# Nanobody substitutions against a Maricaulis addiction module component

Target, an addiction module component from Maricaulis: MTKVDFEKALLDPAGTFDEPEDVVRNDALSREQKKEILERWQHDAEELVVASGEGMPGGGETQLRKVGKALDAV

Starting nanobody, numbered sequentially along the chain: QVQLVESGGGLVQAGGSLTLSCVASGRTSIILEMGWFRQAPGKEREFVAAIRRYPPSTNYADSVKGRFTISRDDAKNTVYLQMNSLKPEETAVYYCAADTRRYLPLSGETADYWGQGTQVTVSS

Folding the sequences together gives this model.
Amino acid sequence: MTKVDFEKALLDPAGTFDEPEDVVRNDALSREQKKEILERWQHDAEELVVASGEGMPGGGETQLRKVGKALDAV
Amino acid sequence: QVQLVESGGGLVQAGGSLTLSCVASGRTSIILEMGWFRQAPGKEREFVAAIRRYPPSTNYADSVKGRFTISRDDAKNTVYLQMNSLKPEETAVYYCAADTRRYLPLSGETADYWGQGTQVTVSS
Repeated sequence: MTKVDFEKALLDPAGTFDEPEDVVRNDALSREQKKEILERWQHDAEELVVASGEGMPGGGETQLRKVGKALDAV
Repeated sequence: QVQLVESGGGLVQAGGSLTLSCVASGRTSIILEMGWFRQAPGKEREFVAAIRRYPPSTNYADSVKGRFTISRDDAKNTVYLQMNSLKPEETAVYYCAADTRRYLPLSGETADYWGQGTQVTVSS
């Protein structure tokens, strides 16, 4: 995996991967890289749930659950 | 676990220029926005300028547009504030601030990290 791919993934996880589990399954990422991406994603999802809970596309609580499950699998 | 250290403050005559720097260290990968606030004696701290990593953008207070420029060097984890055509009323302590939030803009009420400040004094 190139530096550009990891930097983009870290700066914009939801725009780089379809689902949090796709981060876990990516063999080009190290365990620490997966953790950083998923922690960024979790931070973003938490912020969004707090900011607009009722208006979130795809359900913010579902995204938090998926990120949490992915973090446990890393 | 982010530390911000400002430098470049000092004394300058009205109409002069000064460049402030803010170096971030520690867990800098979580920072999405950095910027500058200033506080004059007896006044509330006010927003000056900010630069966002993603999506890339800059924002300025109306009072400084056209005279101040914020820029960023990712390799050095450093943000610069170029201040031109300085006025005496811009005498203040200038603070660097950083935020990790994606969906909310940098705010003096919600910024996650702050520097200790650097004094800028503009004499007439």

All structures and binding effects described here are model predictions, not experimental findings.

## 1. S29H/I30L/L104Y

In the S29H/I30L/L104Y mutant, predicted recognition of the target improves over the starting design. In CDR1, H29 keeps the serine's contact with target L10, reaches E36 and hydrogen-bonds to E39. L30 retains the backbone hydrogen bond to target R40 and adds contact with H43. In CDR3, Y104 loses the backbone bond to target E47 and only grazes E47 and A51. The gain plausibly comes from CDR1, although no substitution is isolated. This mutant becomes the reference.

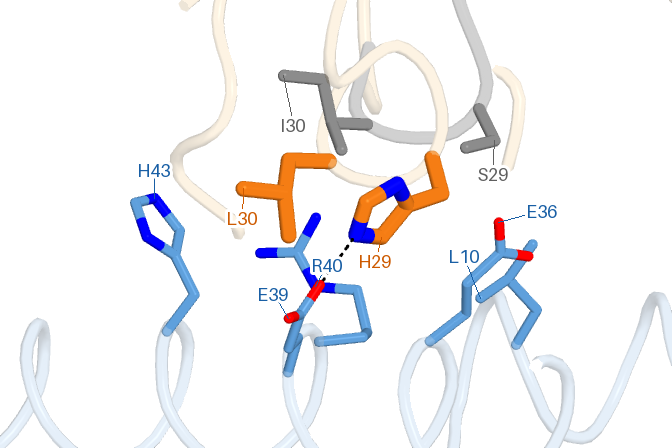
S29H and I30L beside target L10, E36, E39, R40 and H43, with old side chains gray, new ones orange and target residues blue. Here and below, any dashes link polar atoms that lie close in one sampled model; the text follows the consensus of the predictions, so the two can differ.

## 2. R27P/R101S/Y103R

R27P/R101S/Y103R probably leaves the binder holding the target about as tightly as the reference, which stays. P27 gives up the salt bridge to target E39. S101 trades packing against target E47 for a hydrogen bond, while R103 still touches E47 but loses the backbone bond and the L48 contact. The new bond may offset some of these losses.

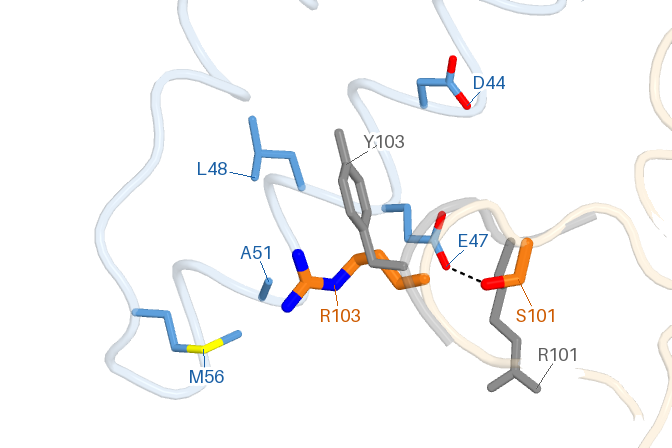
Y103R and R101S with target D44, E47, L48, A51 and M56.

## 3. Y54W

For Y54W, the model shows essentially no change in binding from the reference. In CDR2, tryptophan lies against target L11 and D12 as tyrosine does, but lacks the hydrogen bond to D12. That bond appears dispensable when a large ring covers the patch. Y54 is retained.

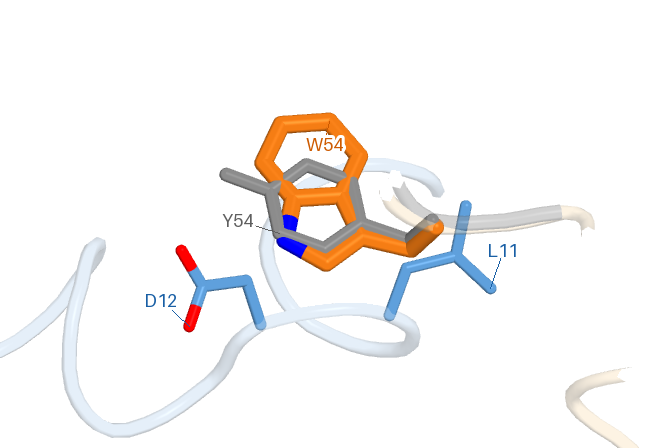
Y54W with target L11 and D12.

## 4. T100Y/Y103E/Y104D

If T100Y/Y103E/Y104D is applied, binding is expected to go down. No reliable docking emerges, so the new contacts are unknown. In the reference, T100 hydrogen-bonds to target R40 and H43, and Y103 rests on E47 and L48. A ring at 100 may crowd the site, and the carboxylate at 103 may be repelled by target E47.

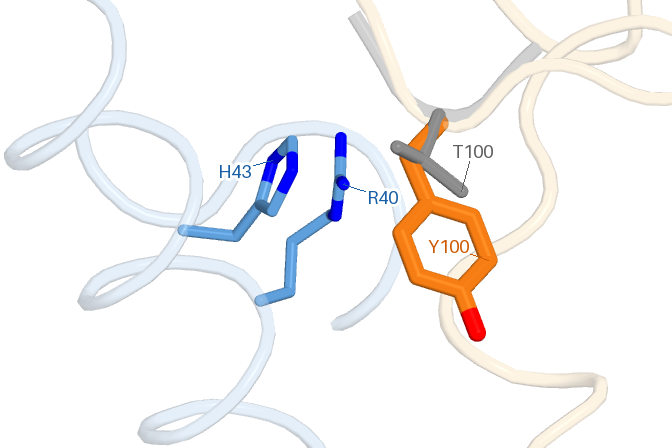
T100Y with target R40 and H43.

## 5. Y54A/T100Y/R101Q

Carrying Y54A/T100Y/R101Q, the binder is predicted to bind less well than the reference, and its placement is uncertain. Alanine removes the ring covering target L11 and D12, and glutamine removes a positive charge beside target E47. T100Y recurs from the previous mutant, which makes it suspect without establishing it as the cause.

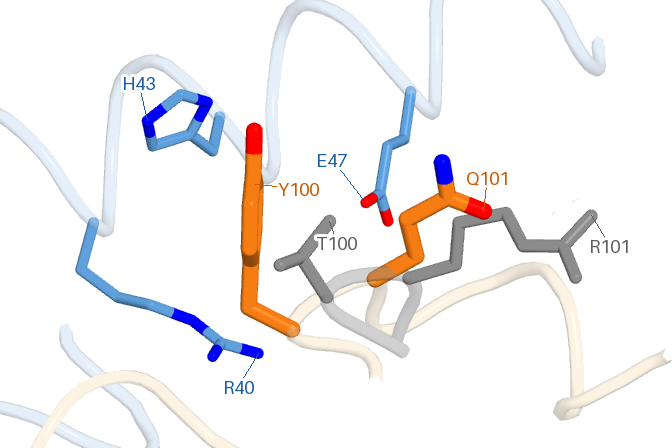
T100Y and R101Q with target R40, H43 and E47.

## 6. G108L

In the G108L mutant, computed recognition of the target is better than in the reference. Neither residue at this CDR3 position makes a persistent target contact, so direct contacts do not explain the gain. Replacing a flexible glycine may help organize the loop. G108L is carried into the reference.

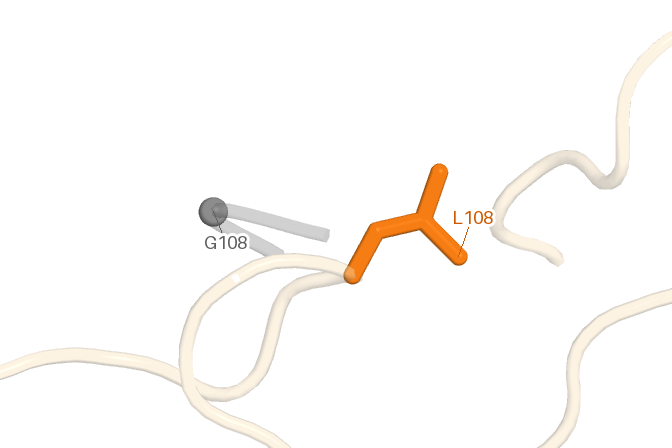
G108L, with the old binder overlaid on the new pose and no target residue near enough to draw.

## 7. Y54N/R102E/Y103M

Y54N/R102E/Y103M is predicted to leave the binder far more weakly bound, with no dependable docking. The reference's R102 forms a salt bridge with target D44, hydrogen-bonds to the backbone of L11 and bonds through its own backbone to E47, despite lying near the positive R40. Glutamate would put a negative charge against D44. Both replaced tyrosines also lose their rings, so the cause may be shared.

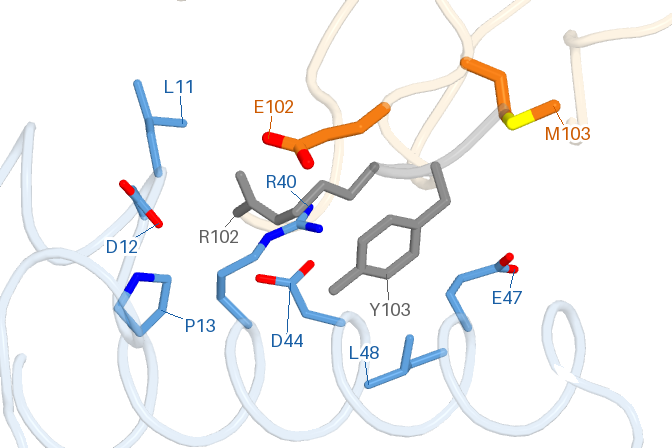
R102E and Y103M with target L11, D12, P13, R40, D44, E47 and L48.

## 8. H29Q/L30I/Y103M

For H29Q/L30I/Y103M, modelled binding shows a large regression, and the binder cannot be placed with confidence. The substitutions remove the imidazole that meets target L10, E36 and E39, and the ring that covers E47 and L48. I30 merely restores the starting residue, so the other changes are likelier causes.

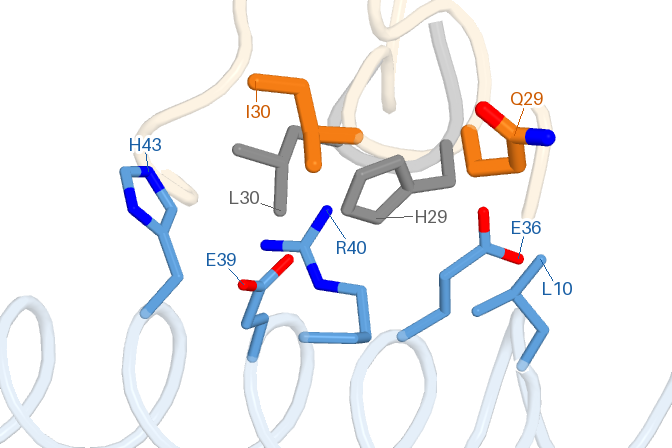
H29Q and L30I, overlaid on the earlier design's pose, with target L10, E36, E39, R40 and H43.

## 9. L32I/T100K/Y104E

With L32I/T100K/Y104E applied, predicted binding stays about flat, and the reference is kept. I32 only brushes target R40, against which leucine packs. K100 lies along target H43 and makes backbone bonds to R40 and H43. In the current reference, Y104 touches target A51 and hydrogen-bonds to target E54; E104 exchanges these for a backbone bond to E47. Binder L30 also gains contact with target E39, and binder D74 is no longer close to the similarly charged target E7. Gains and losses may cancel.

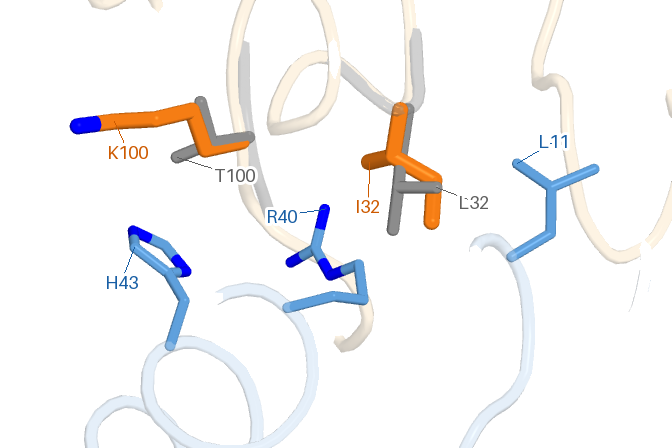
T100K and L32I with target L11, R40 and H43.

## 10. L30R/R102V/Y103K

Carrying L30R/R102V/Y103K, the binder is severely impaired in predicted binding and finds no well-defined position. Valine cannot reproduce the R102 salt bridge to target D44, and lysine lacks the Y103 ring. Arginine at 30 may also be repelled by target R40.

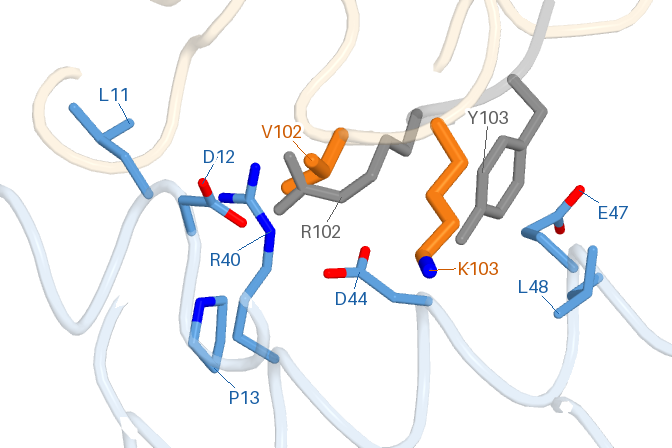
R102V and Y103K with target L11, D12, P13, R40, D44, E47 and L48.

## 11. Y103R

In the Y103R mutant, predicted recognition is poorer than in the reference. Arginine forms a salt bridge with target E47 but loses tyrosine's backbone bond and packing against E47 and L48. Binder L30 gains contact with target H43, yet hydrogen bonds disappear from binder Y54, R102 and Y104 to target D12, E47 and E54, respectively. The ring seems to help seat its neighbors. The neutral result of mutant 2 may reflect its accompanying substitutions or its earlier background.

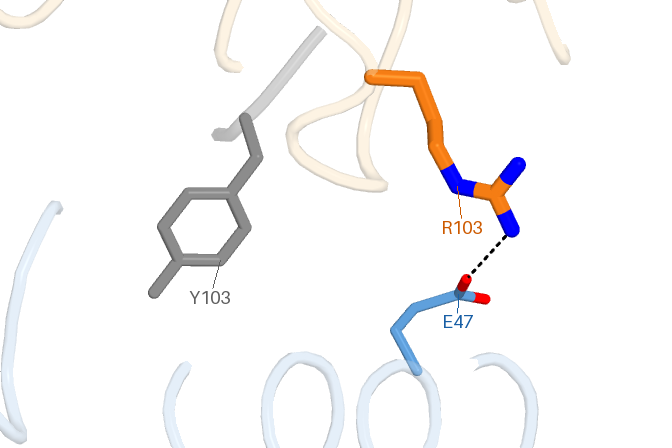
Y103R with target E47, the old binder overlaid on the new pose.

## 12. D99G/T100K/Y104E

D99G/T100K/Y104E probably leaves the binder gripping the target more tightly. Position 99 has no lasting target contact before or after. K100 keeps the backbone bond to target R40 and the packing against H43, without threonine's hydrogen bond to H43. E104 makes the backbone bond to target E47, and binder L30 now packs against R40. Mutant 9 shares T100K/Y104E without a gain, suggesting that D99G helps, perhaps through loop shape, or that keeping L32 does. This mutant becomes the reference.

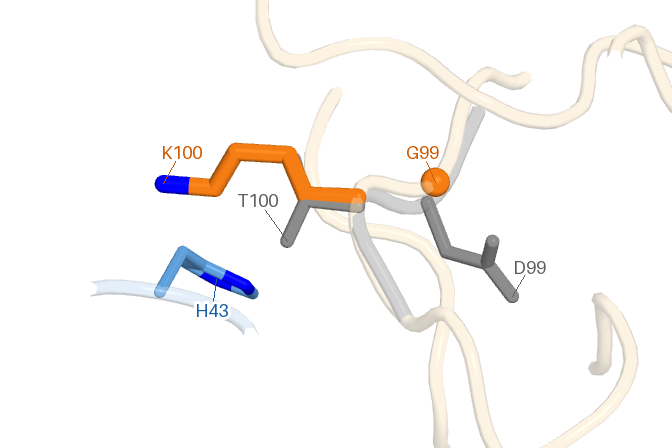
T100K and D99G with target H43.

## 13. E104G

For E104G, computed binding regresses from the reference. The backbone bond to target E47 is lost, as is binder Y103's contact with target D44. Glycine has the backbone atoms for that bond, so added flexibility may be unsettling this part of CDR3.

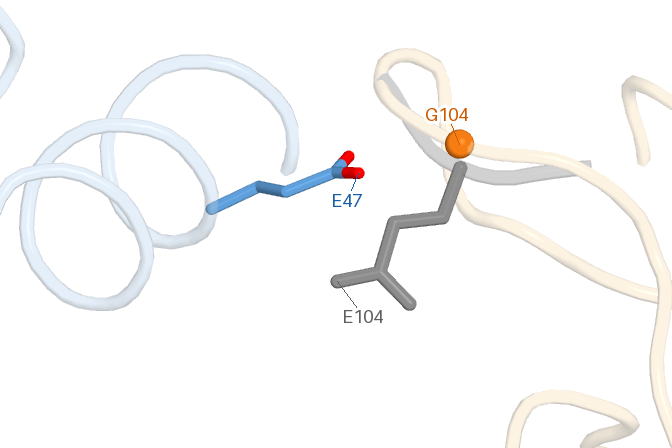
E104G with target E47.

## 14. L30I/Y54D/E104R

If L30I/Y54D/E104R is applied, binding is expected to drop sharply. D54 still touches target L11 but loses the hydrogen bond to D12 and places a negative charge beside it, a plausible main cause. I30 shifts its packing from target E39 and R40 to H43. The backbone bonds from positions 30 and 104 survive.

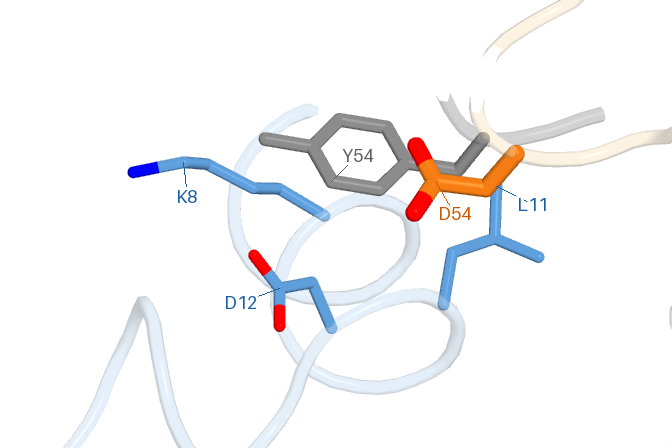
Y54D with target K8, L11 and D12.

## 15. R27Y/R53F/R102T

Carrying R27Y/R53F/R102T, the binder is modelled as much weaker than the reference. Y27 replaces the salt bridge to target E39 with a hydrogen bond, and F53 makes only glancing contact with L11. T102 hydrogen-bonds to target R40 and D44 and keeps the E47 bond, but loses the D44 salt bridge and the link to the L11 backbone. Neutral groups seem to be poor replacements for these arginines on a largely acidic surface.

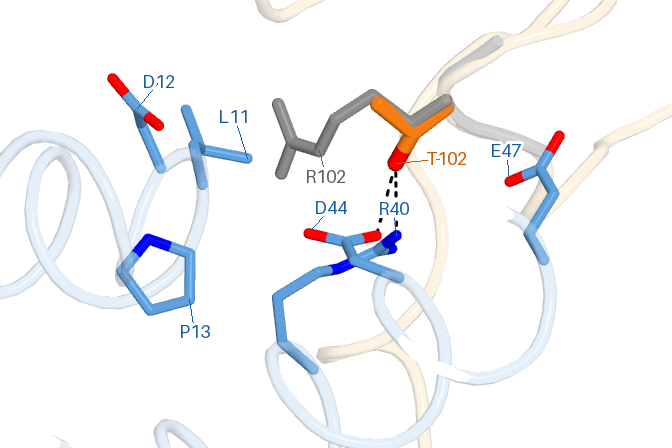
R102T with target L11, D12, P13, R40, D44 and E47.

## 16. L32R/R101K/Y103T

In the L32R/R101K/Y103T mutant, predicted recognition is far poorer, and the binding mode is unresolved. R32 would bring a positive charge to target R40, while T103 is probably too small to span D44, E47 and L48 as tyrosine does. K101 conserves the charge beside E47 and seems less likely to be responsible.

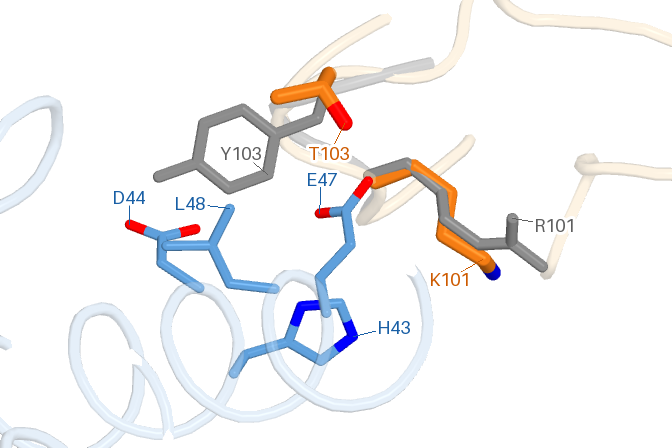
Y103T and R101K, overlaid on the earlier design's pose, with target H43, D44, E47 and L48.

## 17. I31V/R53K/R101F

I31V/R53K/R101F probably leaves the binder less tightly bound. V31 loses a marginal contact with target R40, and K53 keeps the contact with L11. F101 touches target H43 as well as E47, but unlike arginine, or the serine of mutant 2, offers E47 no polar side-chain partner. That may contribute, although the contacts give no clear explanation.

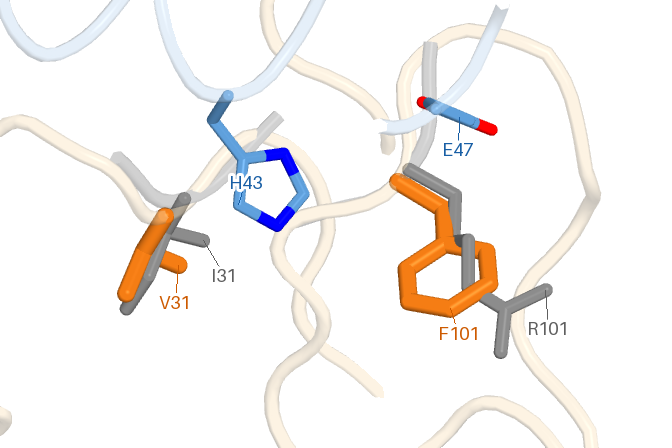
R101F and I31V with target H43 and E47.

## What the predictions favor

The best design is mutant 12, which carries S29H/I30L/D99G/T100K/L104E/G108L relative to the start. Its predicted binding is far better than the starting design's, with moderate confidence in the modelled interface.

Final sequence: QVQLVESGGGLVQAGGSLTLSCVASGRTHLILEMGWFRQAPGKEREFVAAIRRYPPSTNYADSVKGRFTISRDDAKNTVYLQMNSLKPEETAVYYCAAGKRRYEPLSLETADYWGQGTQVTVSS

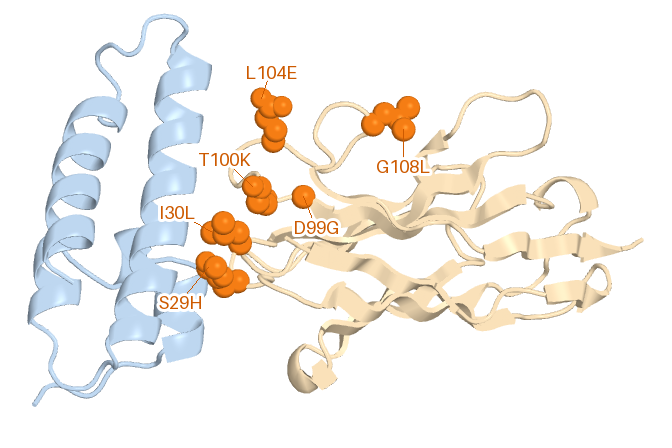
The final complex, with the target pale blue, the binder pale orange and side chains that differ from the start as orange spheres.

The predictions favor a CDR3 that follows the target's R40–L48 helical face. Binder R102 supplies a long cationic side chain reaching target D44 and the L11 backbone, and Y103 supplies a ring over D44, E47 and L48. Every mutant replacing R102 fares far worse, though always alongside other substitutions. Lysine suits position 100 against target H43, and R101 lies against E47. Position 104 contributes through its backbone and does better with glutamate than glycine. Away from the contacts, leucine is favored at 108, and possibly glycine at 99.

In CDR1, the favored arrangement is H29 hydrogen-bonded to target E39, R27 salt-bridged to the same residue, and leucines at 30 and 32 against target R40. In CDR2, R53 rests on target L11, and a large aromatic residue at 54, tyrosine or tryptophan, covers L11 and D12.

The models argue against losing the ring at 103 and against glycine at 104. With less certainty, because these substitutions come only in combinations, they also disfavor acids at 54, 102 or 103, arginine at 30 or 32, and tyrosine at 100.